A binder for this site on 4a-hydroxytetrahydrobiopterin dehydratase, from Chloroflexota, faces a chemically mixed surface. A strand offers backbone hydrogen bonds, while it and the neighboring helices display hydrophobic side chains among acids and histidines. The problem is to cover the oily groups without leaving polar ones buried and unpaired.

Target sequence: MPRILKIYSPDEIRQRLAGHTDWSLGDDNQLHASYTLKNFAQVMLFVNAIAHLAETANHHPDLLIHDWKHLTISLMTHDQGGITDLDLNLIQQIDALPRYAPA

Starting minibinder, 91 residues: MRISSAAEFRALAALATAVGAEAEEDDDLDLDILLRRRDGRSYLTLRPRGRPIESPEEALVRVVVDEDGNVTVTHNEAGPALADRVRRHLR

Modelled complex:
Amino acid sequence: MPRILKIYSPDEIRQRLAGHTDWSLGDDNQLHASYTLKNFAQVMLFVNAIAHLAETANHHPDLLIHDWKHLTISLMTHDQGGITDLDLNLIQQIDALPRYAPA
Amino acid sequence: MRISSAAEFRALAALATAVGAEAEEDDDLDLDILLRRRDGRSYLTLRPRGRPIESPEEALVRVVVDEDGNVTVTHNEAGPALADRVRRHLR
């Protein structure tokens, strides 16, 4: 059963991102968040938690681990060519992770 | 999702171990790790520092985990020794 998902406009995305201050819409039409954690072990724990959420949602972000303690997340619905509820719902789940809530 | 989550995490751990990424203050590695999933395959790459996340090139080592959990390790000309270390940690 193919899923027909609404693709949100940039203005709608910015409204839906209200309250998700770590996330922004990039020039690449993807949602991005960046985190600086204490060390690589903390990055691994955060990545593991995100991967569990992604597996449960059947929707997976790109995860860039750089300089050992930095994580950048990039997220879109590639099959639909844009930002959908799959992306926005996953962001809510990621932001609810207690160890990595915004400072 | 339905498939390769455990194999994906084993591959990420192998990459991290192979580059000596246990948390020490000597983080002079000029490499980034990109985890990306497309079409049911997970791509884990060691790539030069500072490339934008959307840049697709220059993987020193690439690990692909397919839908069945099969793991393939490839590398560019600069990555053979690192790729061998990654393969050792996938066992």

All structures here are predicted, and every binding outcome is computed from them, not measured. Each step edits the parent sequence, the best design so far, and only improvements are carried forward. Residues belong to the binder unless marked as the target's.

## Step 1: Position 53

With I to D at position 53, the binder is predicted to bind about as well as the parent sequence. In its loop, I53 rests against target D62, L64 and S74, whereas aspartate finds no lasting partner. That packing appears dispensable, though new contacts elsewhere may compensate.

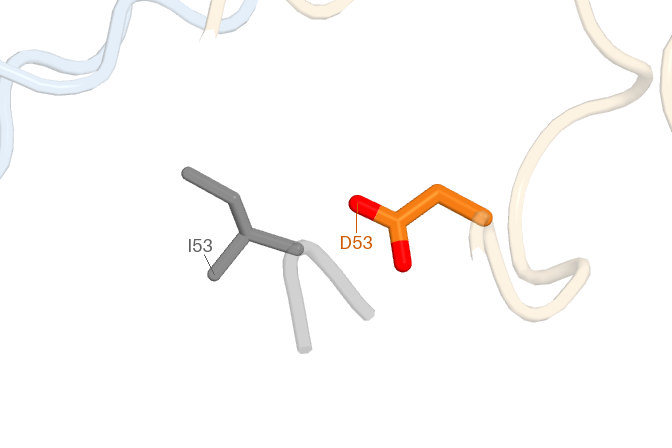
I to D at position 53, with the old binder overlaid on the new pose, the old side chain gray and the new orange; target residues, otherwise blue, are too distant to appear. Each close-up shows one of several predicted models, with close polar atoms joined by dashes; some don't hold up in repeat predictions, and the text doesn't count them.

## Step 2: Position 38

R to I at position 38 is expected to weaken binding relative to the parent sequence. From the binder's first strand, R38 forms a salt bridge with target D62 and both hydrogen bonds to and lies against target H78. Isoleucine, short and uncharged, keeps none of this, which likely explains the loss.

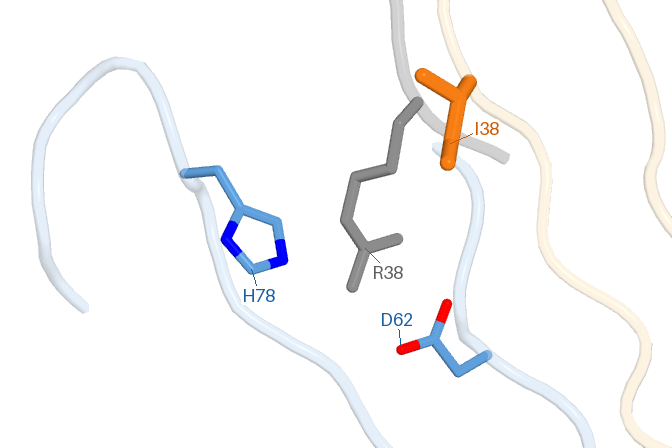
R to I at position 38, beside target D62 and H78.

## Step 3: Positions 9 and 32

Against the parent sequence, F to W at position 9 with D to R at position 32 loses on predicted affinity. In the first helix, the larger ring keeps target A51 but trades target N48 for V47. On the strand, R32 keeps target H66, adds target L64 and removes a like charge near target D67. Neither change is obviously harmful, and this step cannot separate them.

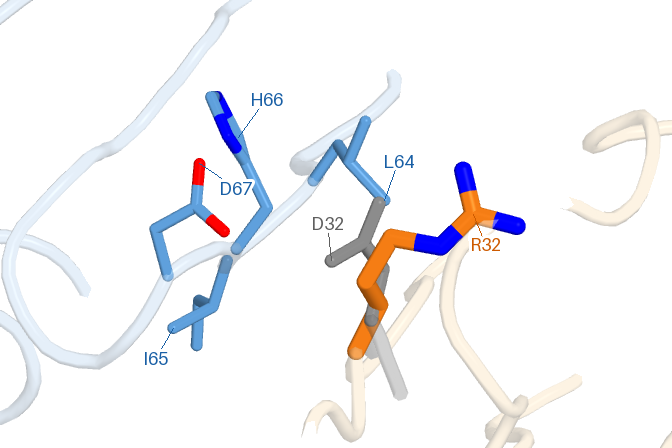
D to R at position 32, with target L64, I65, H66 and D67.

## Step 4: Positions 33 and 38

With I to F at position 33 and R to H at position 38, modelled binding trails that of the parent sequence by far. Before, I33 makes a backbone hydrogen bond with target I65, and R38 holds target D62 and H78. The variant cannot be placed reliably on the target, so there are no new contacts to interpret.

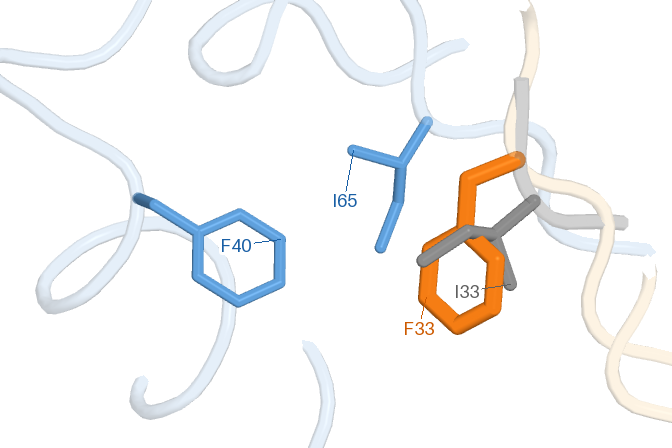
I to F at position 33, with target F40 and I65.

## Step 5: Positions 5 and 31

For the binder carrying S to A at position 5 and L to I at position 31, computed association is favored over that of the parent sequence. Loop residue 5 touches target E55 either way, and strand residue 31 has no persistent contact in either form. The contacts do not explain the gain. Both edits are carried forward.

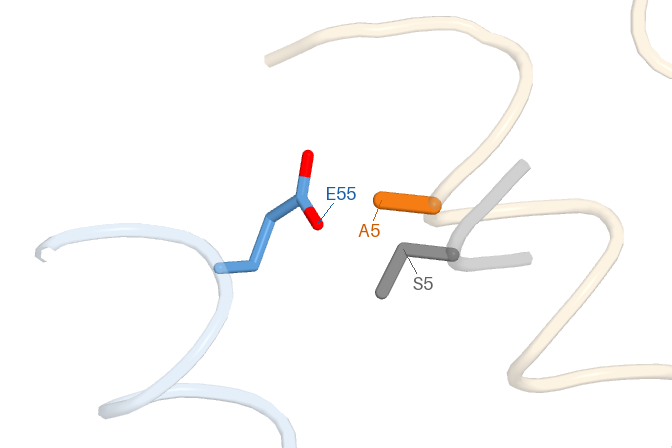
S to A at position 5, near target E55.

## Step 6: Positions 12 and 32

The variant with L to T at position 12 and D to T at position 32 is predicted to bind worse than the new parent sequence. Helix residue 12 still meets target M44, but T32 only grazes the target strand where D32 leaned on target H66. The binder shifts, and R2 loses a salt bridge to target E55. Less hydrophobic cover for the methionine may contribute, but either edit could be responsible.

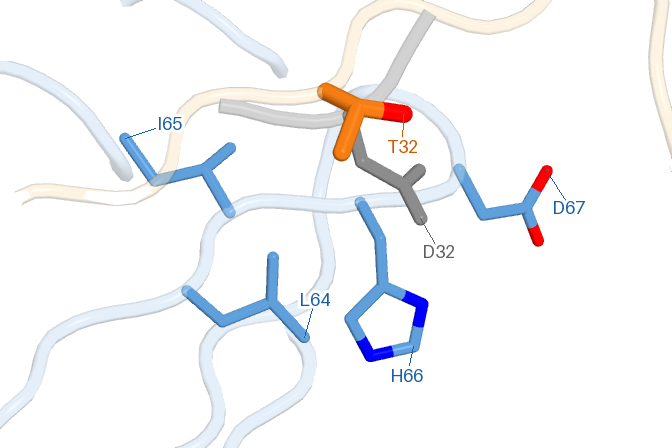
D to T at position 32, alongside target L64 through D67.

## Step 7: Positions 33 and 49

I to W at position 33 with R to Y at position 49 is expected to make binding far looser than the parent sequence's. W33 preserves the contacts with target F40 and I65, while loop residue Y49 touches target D67 without the former salt bridge. A5, F9 and A16 each lose a contact with the target's helices. The bulky tryptophan may disturb the fit, although it is not tested alone.

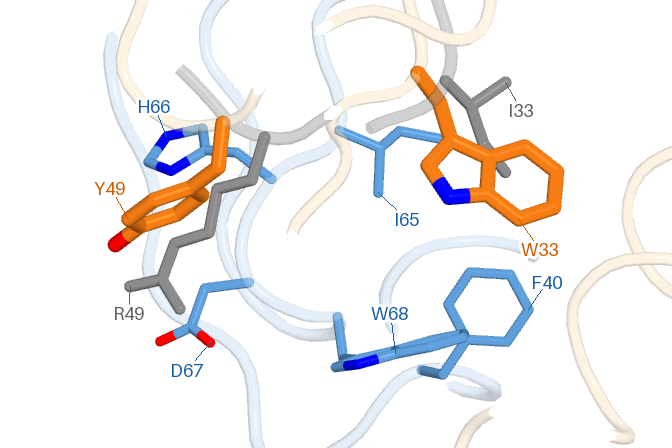
I to W at position 33 and R to Y at position 49, with target F40, I65 and D67.

## Step 8: Position 38

Against the parent sequence, R to H at position 38 loses on computed affinity. The links to target D62 and H78 vanish again. Histidine is polar but shorter than arginine and mostly neutral, suggesting that this position needs reach and positive charge.

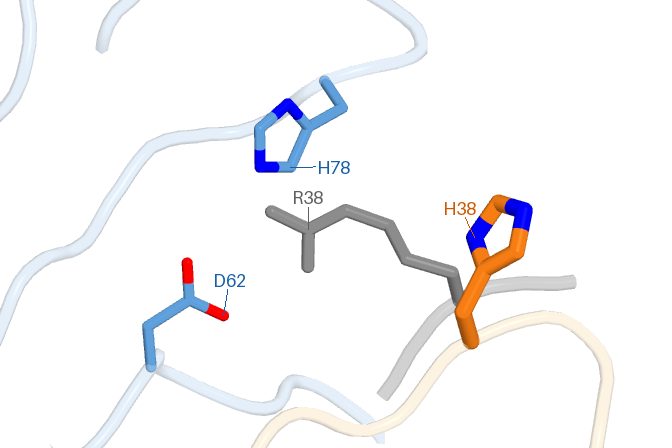
R to H at position 38, with target D62 and H78.

## Step 9: Position 32

With D to R at position 32 alone, predicted binding resembles that of the parent sequence. Arginine retains target H66 and adds target L64, so the sign of the charge seems to matter little here. This points to W9 as the likelier problem in step 3, although the parent sequence has since changed.

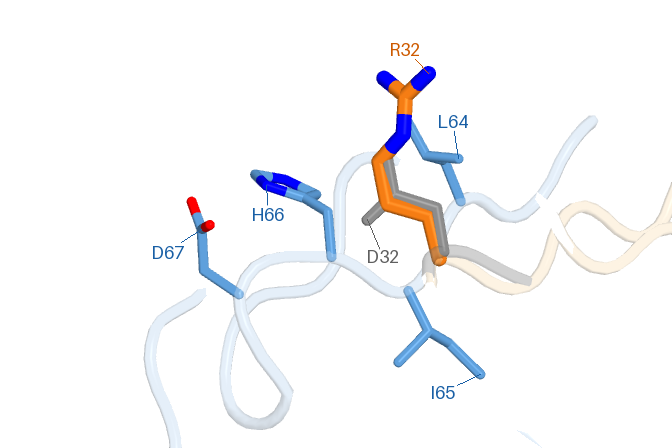
D to R at position 32, beside target L64 through D67.

## Step 10: Position 34

For the binder carrying L to V at position 34, modelled association is disfavored relative to the parent sequence. On the strand, L34 sits against target L64, whereas valine only brushes target L63 and L64. Both are hydrophobic, so the cost probably comes from valine's shorter reach.

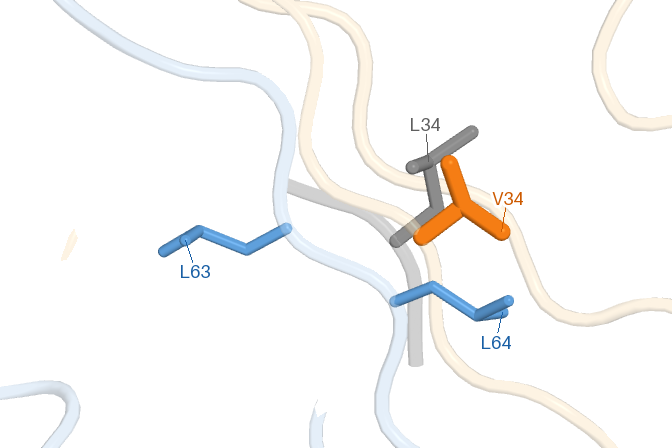
L to V at position 34, with target L63 and L64.

## Step 11: Position 16

The variant with A to W at position 16 is predicted to bind about as well as the parent sequence. In the helix, alanine touches target F40 and M44, and tryptophan keeps only the former. Other contacts come and go, and the extra bulk brings no evident benefit.

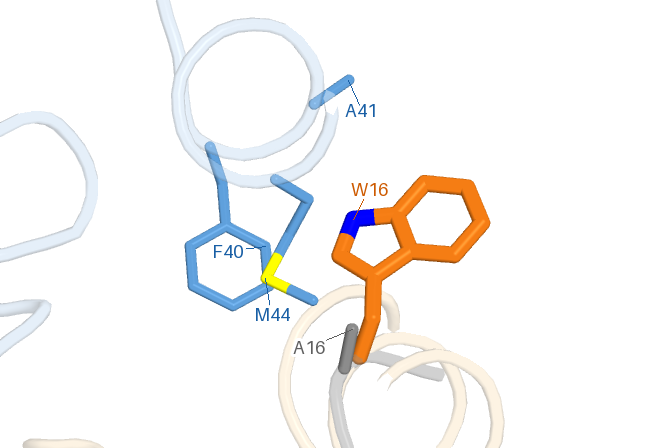
A to W at position 16, near target F40, A41 and M44.

## Step 12: Positions 26 and 49

With D to E at position 26 and R to A at position 49, the binder is expected to hold the target as well as the parent sequence does. Loop residue 26 has no stable contact before or after. A49 gives up the salt bridge to target D67, which suggests that this pair adds little, as is common for charges that water can easily solvate.

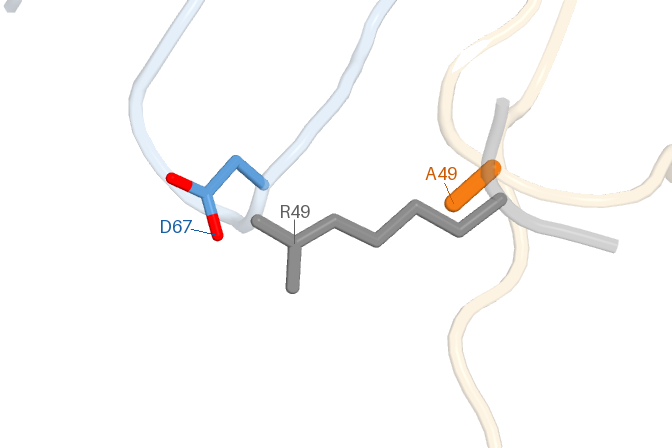
R to A at position 49, with target D67.

## Step 13: Position 2

Against the parent sequence, R to K at position 2 ties on predicted affinity. Loop residue R2 forms a salt bridge with target E55, which lysine scarcely reaches despite keeping the charge. This bridge also looks optional.

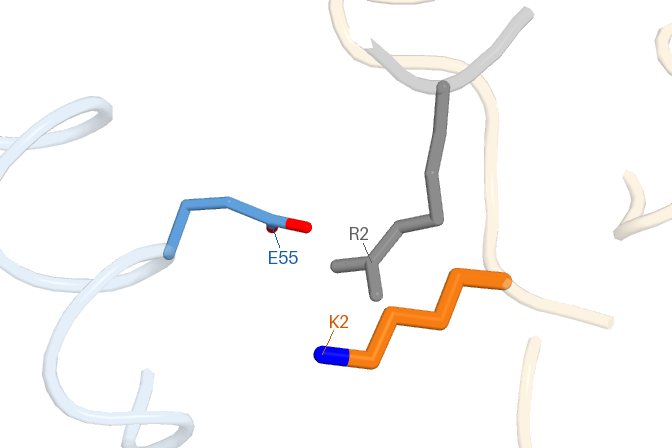
R to K at position 2, near target E55, with the old binder overlaid on the new pose.

## Step 14: Position 8

With E to Q at position 8, computed binding surpasses that of the parent sequence. In the helix, E8 has no regular partner, while Q8 lightly touches target A51 and E55, and F9 gains contact with target E55. Removing a negative charge plausibly eases the approach to that acid. The edit is kept.

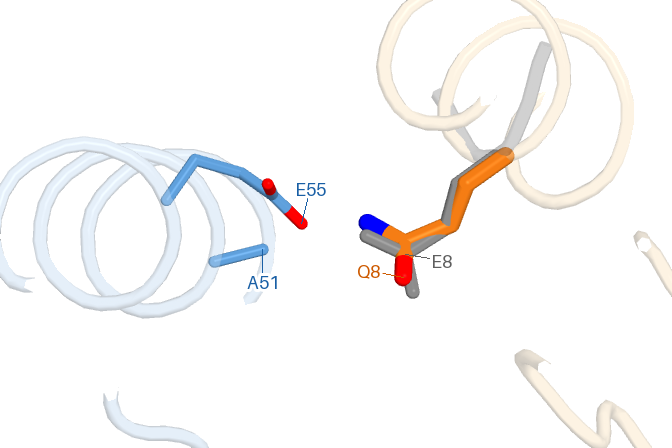
E to Q at position 8, with target A51 and E55.

## Step 15: Position 7

For the binder carrying A to N at position 7, predicted association is favored over that of the parent sequence. Just ahead of the helix, A7 makes no lasting contact, and N7 only skims target E55. However, the binder shifts: Q8 and F9 gain backbone hydrogen bonds to target E55, and F9 packs against target A54 instead of H52 and E55. The benefit therefore seems indirect. N7 joins the parent sequence.

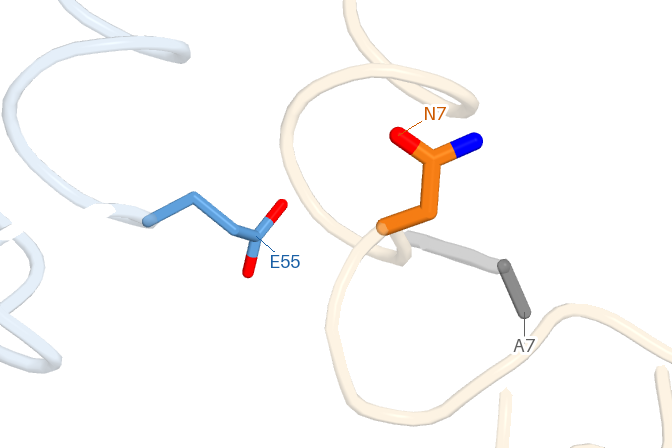
A to N at position 7, near target E55, with the old binder overlaid on the new pose.

## Step 16: Position 35

The variant with L to R at position 35 is predicted to bind far worse than the parent sequence. On the strand, L35 both packs against target L63 and hydrogen bonds to it, backbone to backbone. Arginine loses both interactions and merely grazes target P61 and D62. A charged side chain probably fits this hydrophobic spot so poorly that the local strand pairing fails too.

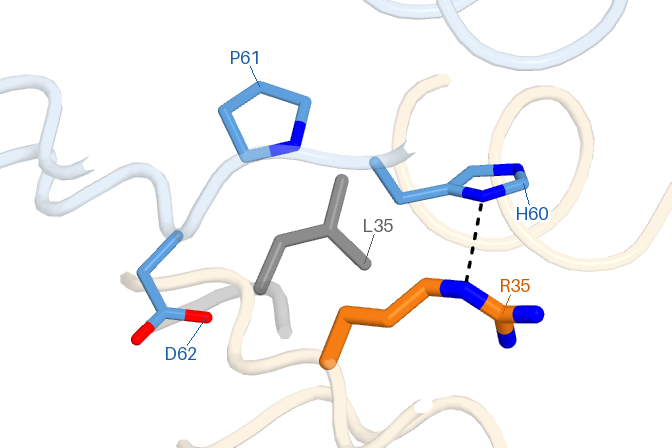
L to R at position 35, with target H60, P61 and D62 and the old binder overlaid on the new pose.

## Step 17: Positions 32 and 38

With D to E at position 32 and R to Y at position 38, the binder is expected to bind less tightly than the parent sequence. E32 keeps target H66 and adds target L64, but Y38 loses target D62 and H78. The binder moves, breaking the Q8 and F9 hydrogen bonds to target E55. Steps 2 and 8 make the missing arginine the likelier cause, though E32 may contribute.

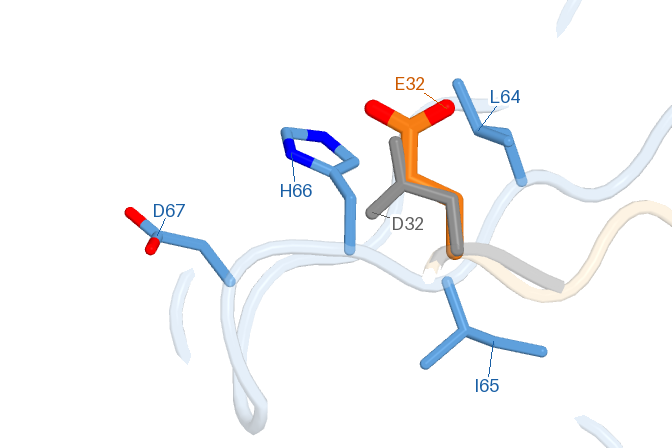
D to E at position 32, beside target L64 through D67.

## Step 18: Position 33

Against the parent sequence, I to Q at position 33 ties on modelled affinity. Glutamine lets go of target F40 but retains the packing and backbone hydrogen bond with target I65. A flexible polar side chain thus seems acceptable here.

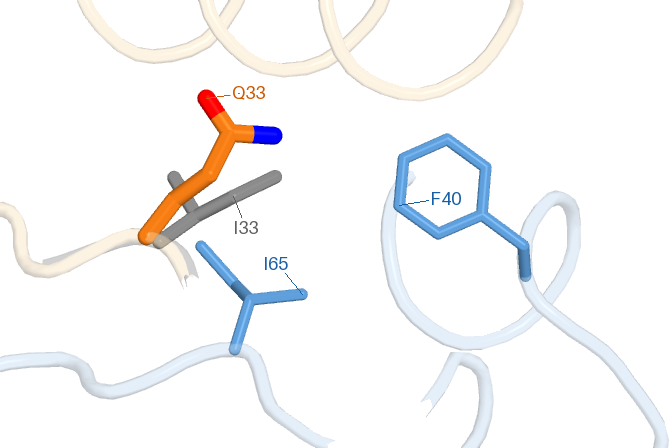
I to Q at position 33, with target F40 and I65.

## Step 19: Position 35

With L to H at position 35, predicted binding falls far behind that of the parent sequence. The backbone hydrogen bond to target L63 survives, but the packing against it disappears, and the binder shifts, taking F9 off target A51 and A54. Together with step 16, this suggests that leucine's hydrophobic fit matters beyond the backbone pairing.

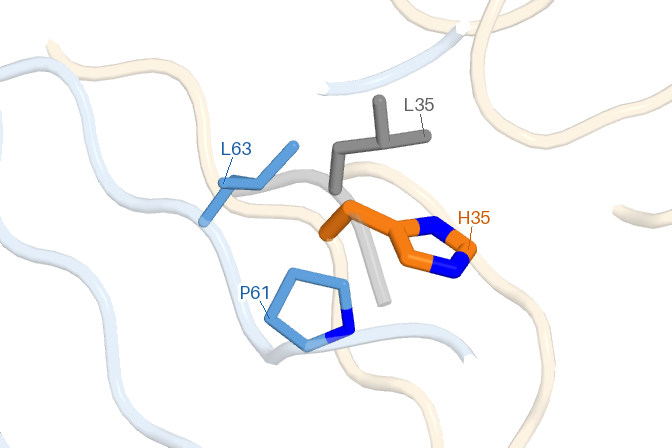
L to H at position 35, with target P61 and L63.

## The resulting design

The best design comes from step 15 and is predicted to bind far better than the start, with a confidently modelled interface. It carries S to A at position 5, A to N at position 7, E to Q at position 8 and L to I at position 31.

Final sequence: MRISAANQFRALAALATAVGAEAEEDDDLDIDILLRRRDGRSYLTLRPRGRPIESPEEALVRVVVDEDGNVTVTHNEAGPALADRVRRHLR

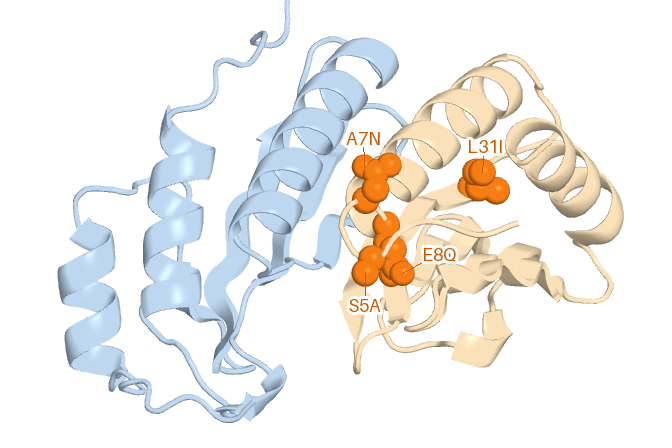
The final complex, with the target pale blue, the binder pale orange and side chains that differ from the start as orange spheres.

The predictions favor a binder strand that pairs with target I65 and L63 through the backbone at positions 33 and 35. They favor leucine at 34 and 35 to cover target L64 and L63, and the long, positive arginine at 38 to reach target D62 and H78. R36 also bridges to target D62 but is never varied. Near target E55, they favor asparagine at 7, neutral glutamine at 8 and, less certainly, phenylalanine at 9 against target A51 and A54.

Positions 2, 16, 32, 33, 49 and 53 each tolerate at least one substitution. The predictions argue against charged or polar residues at 35, a shorter side chain at 34, replacing R38, and an acid at 8. Large aromatics at 33 are also suspect, though they appear only in paired edits.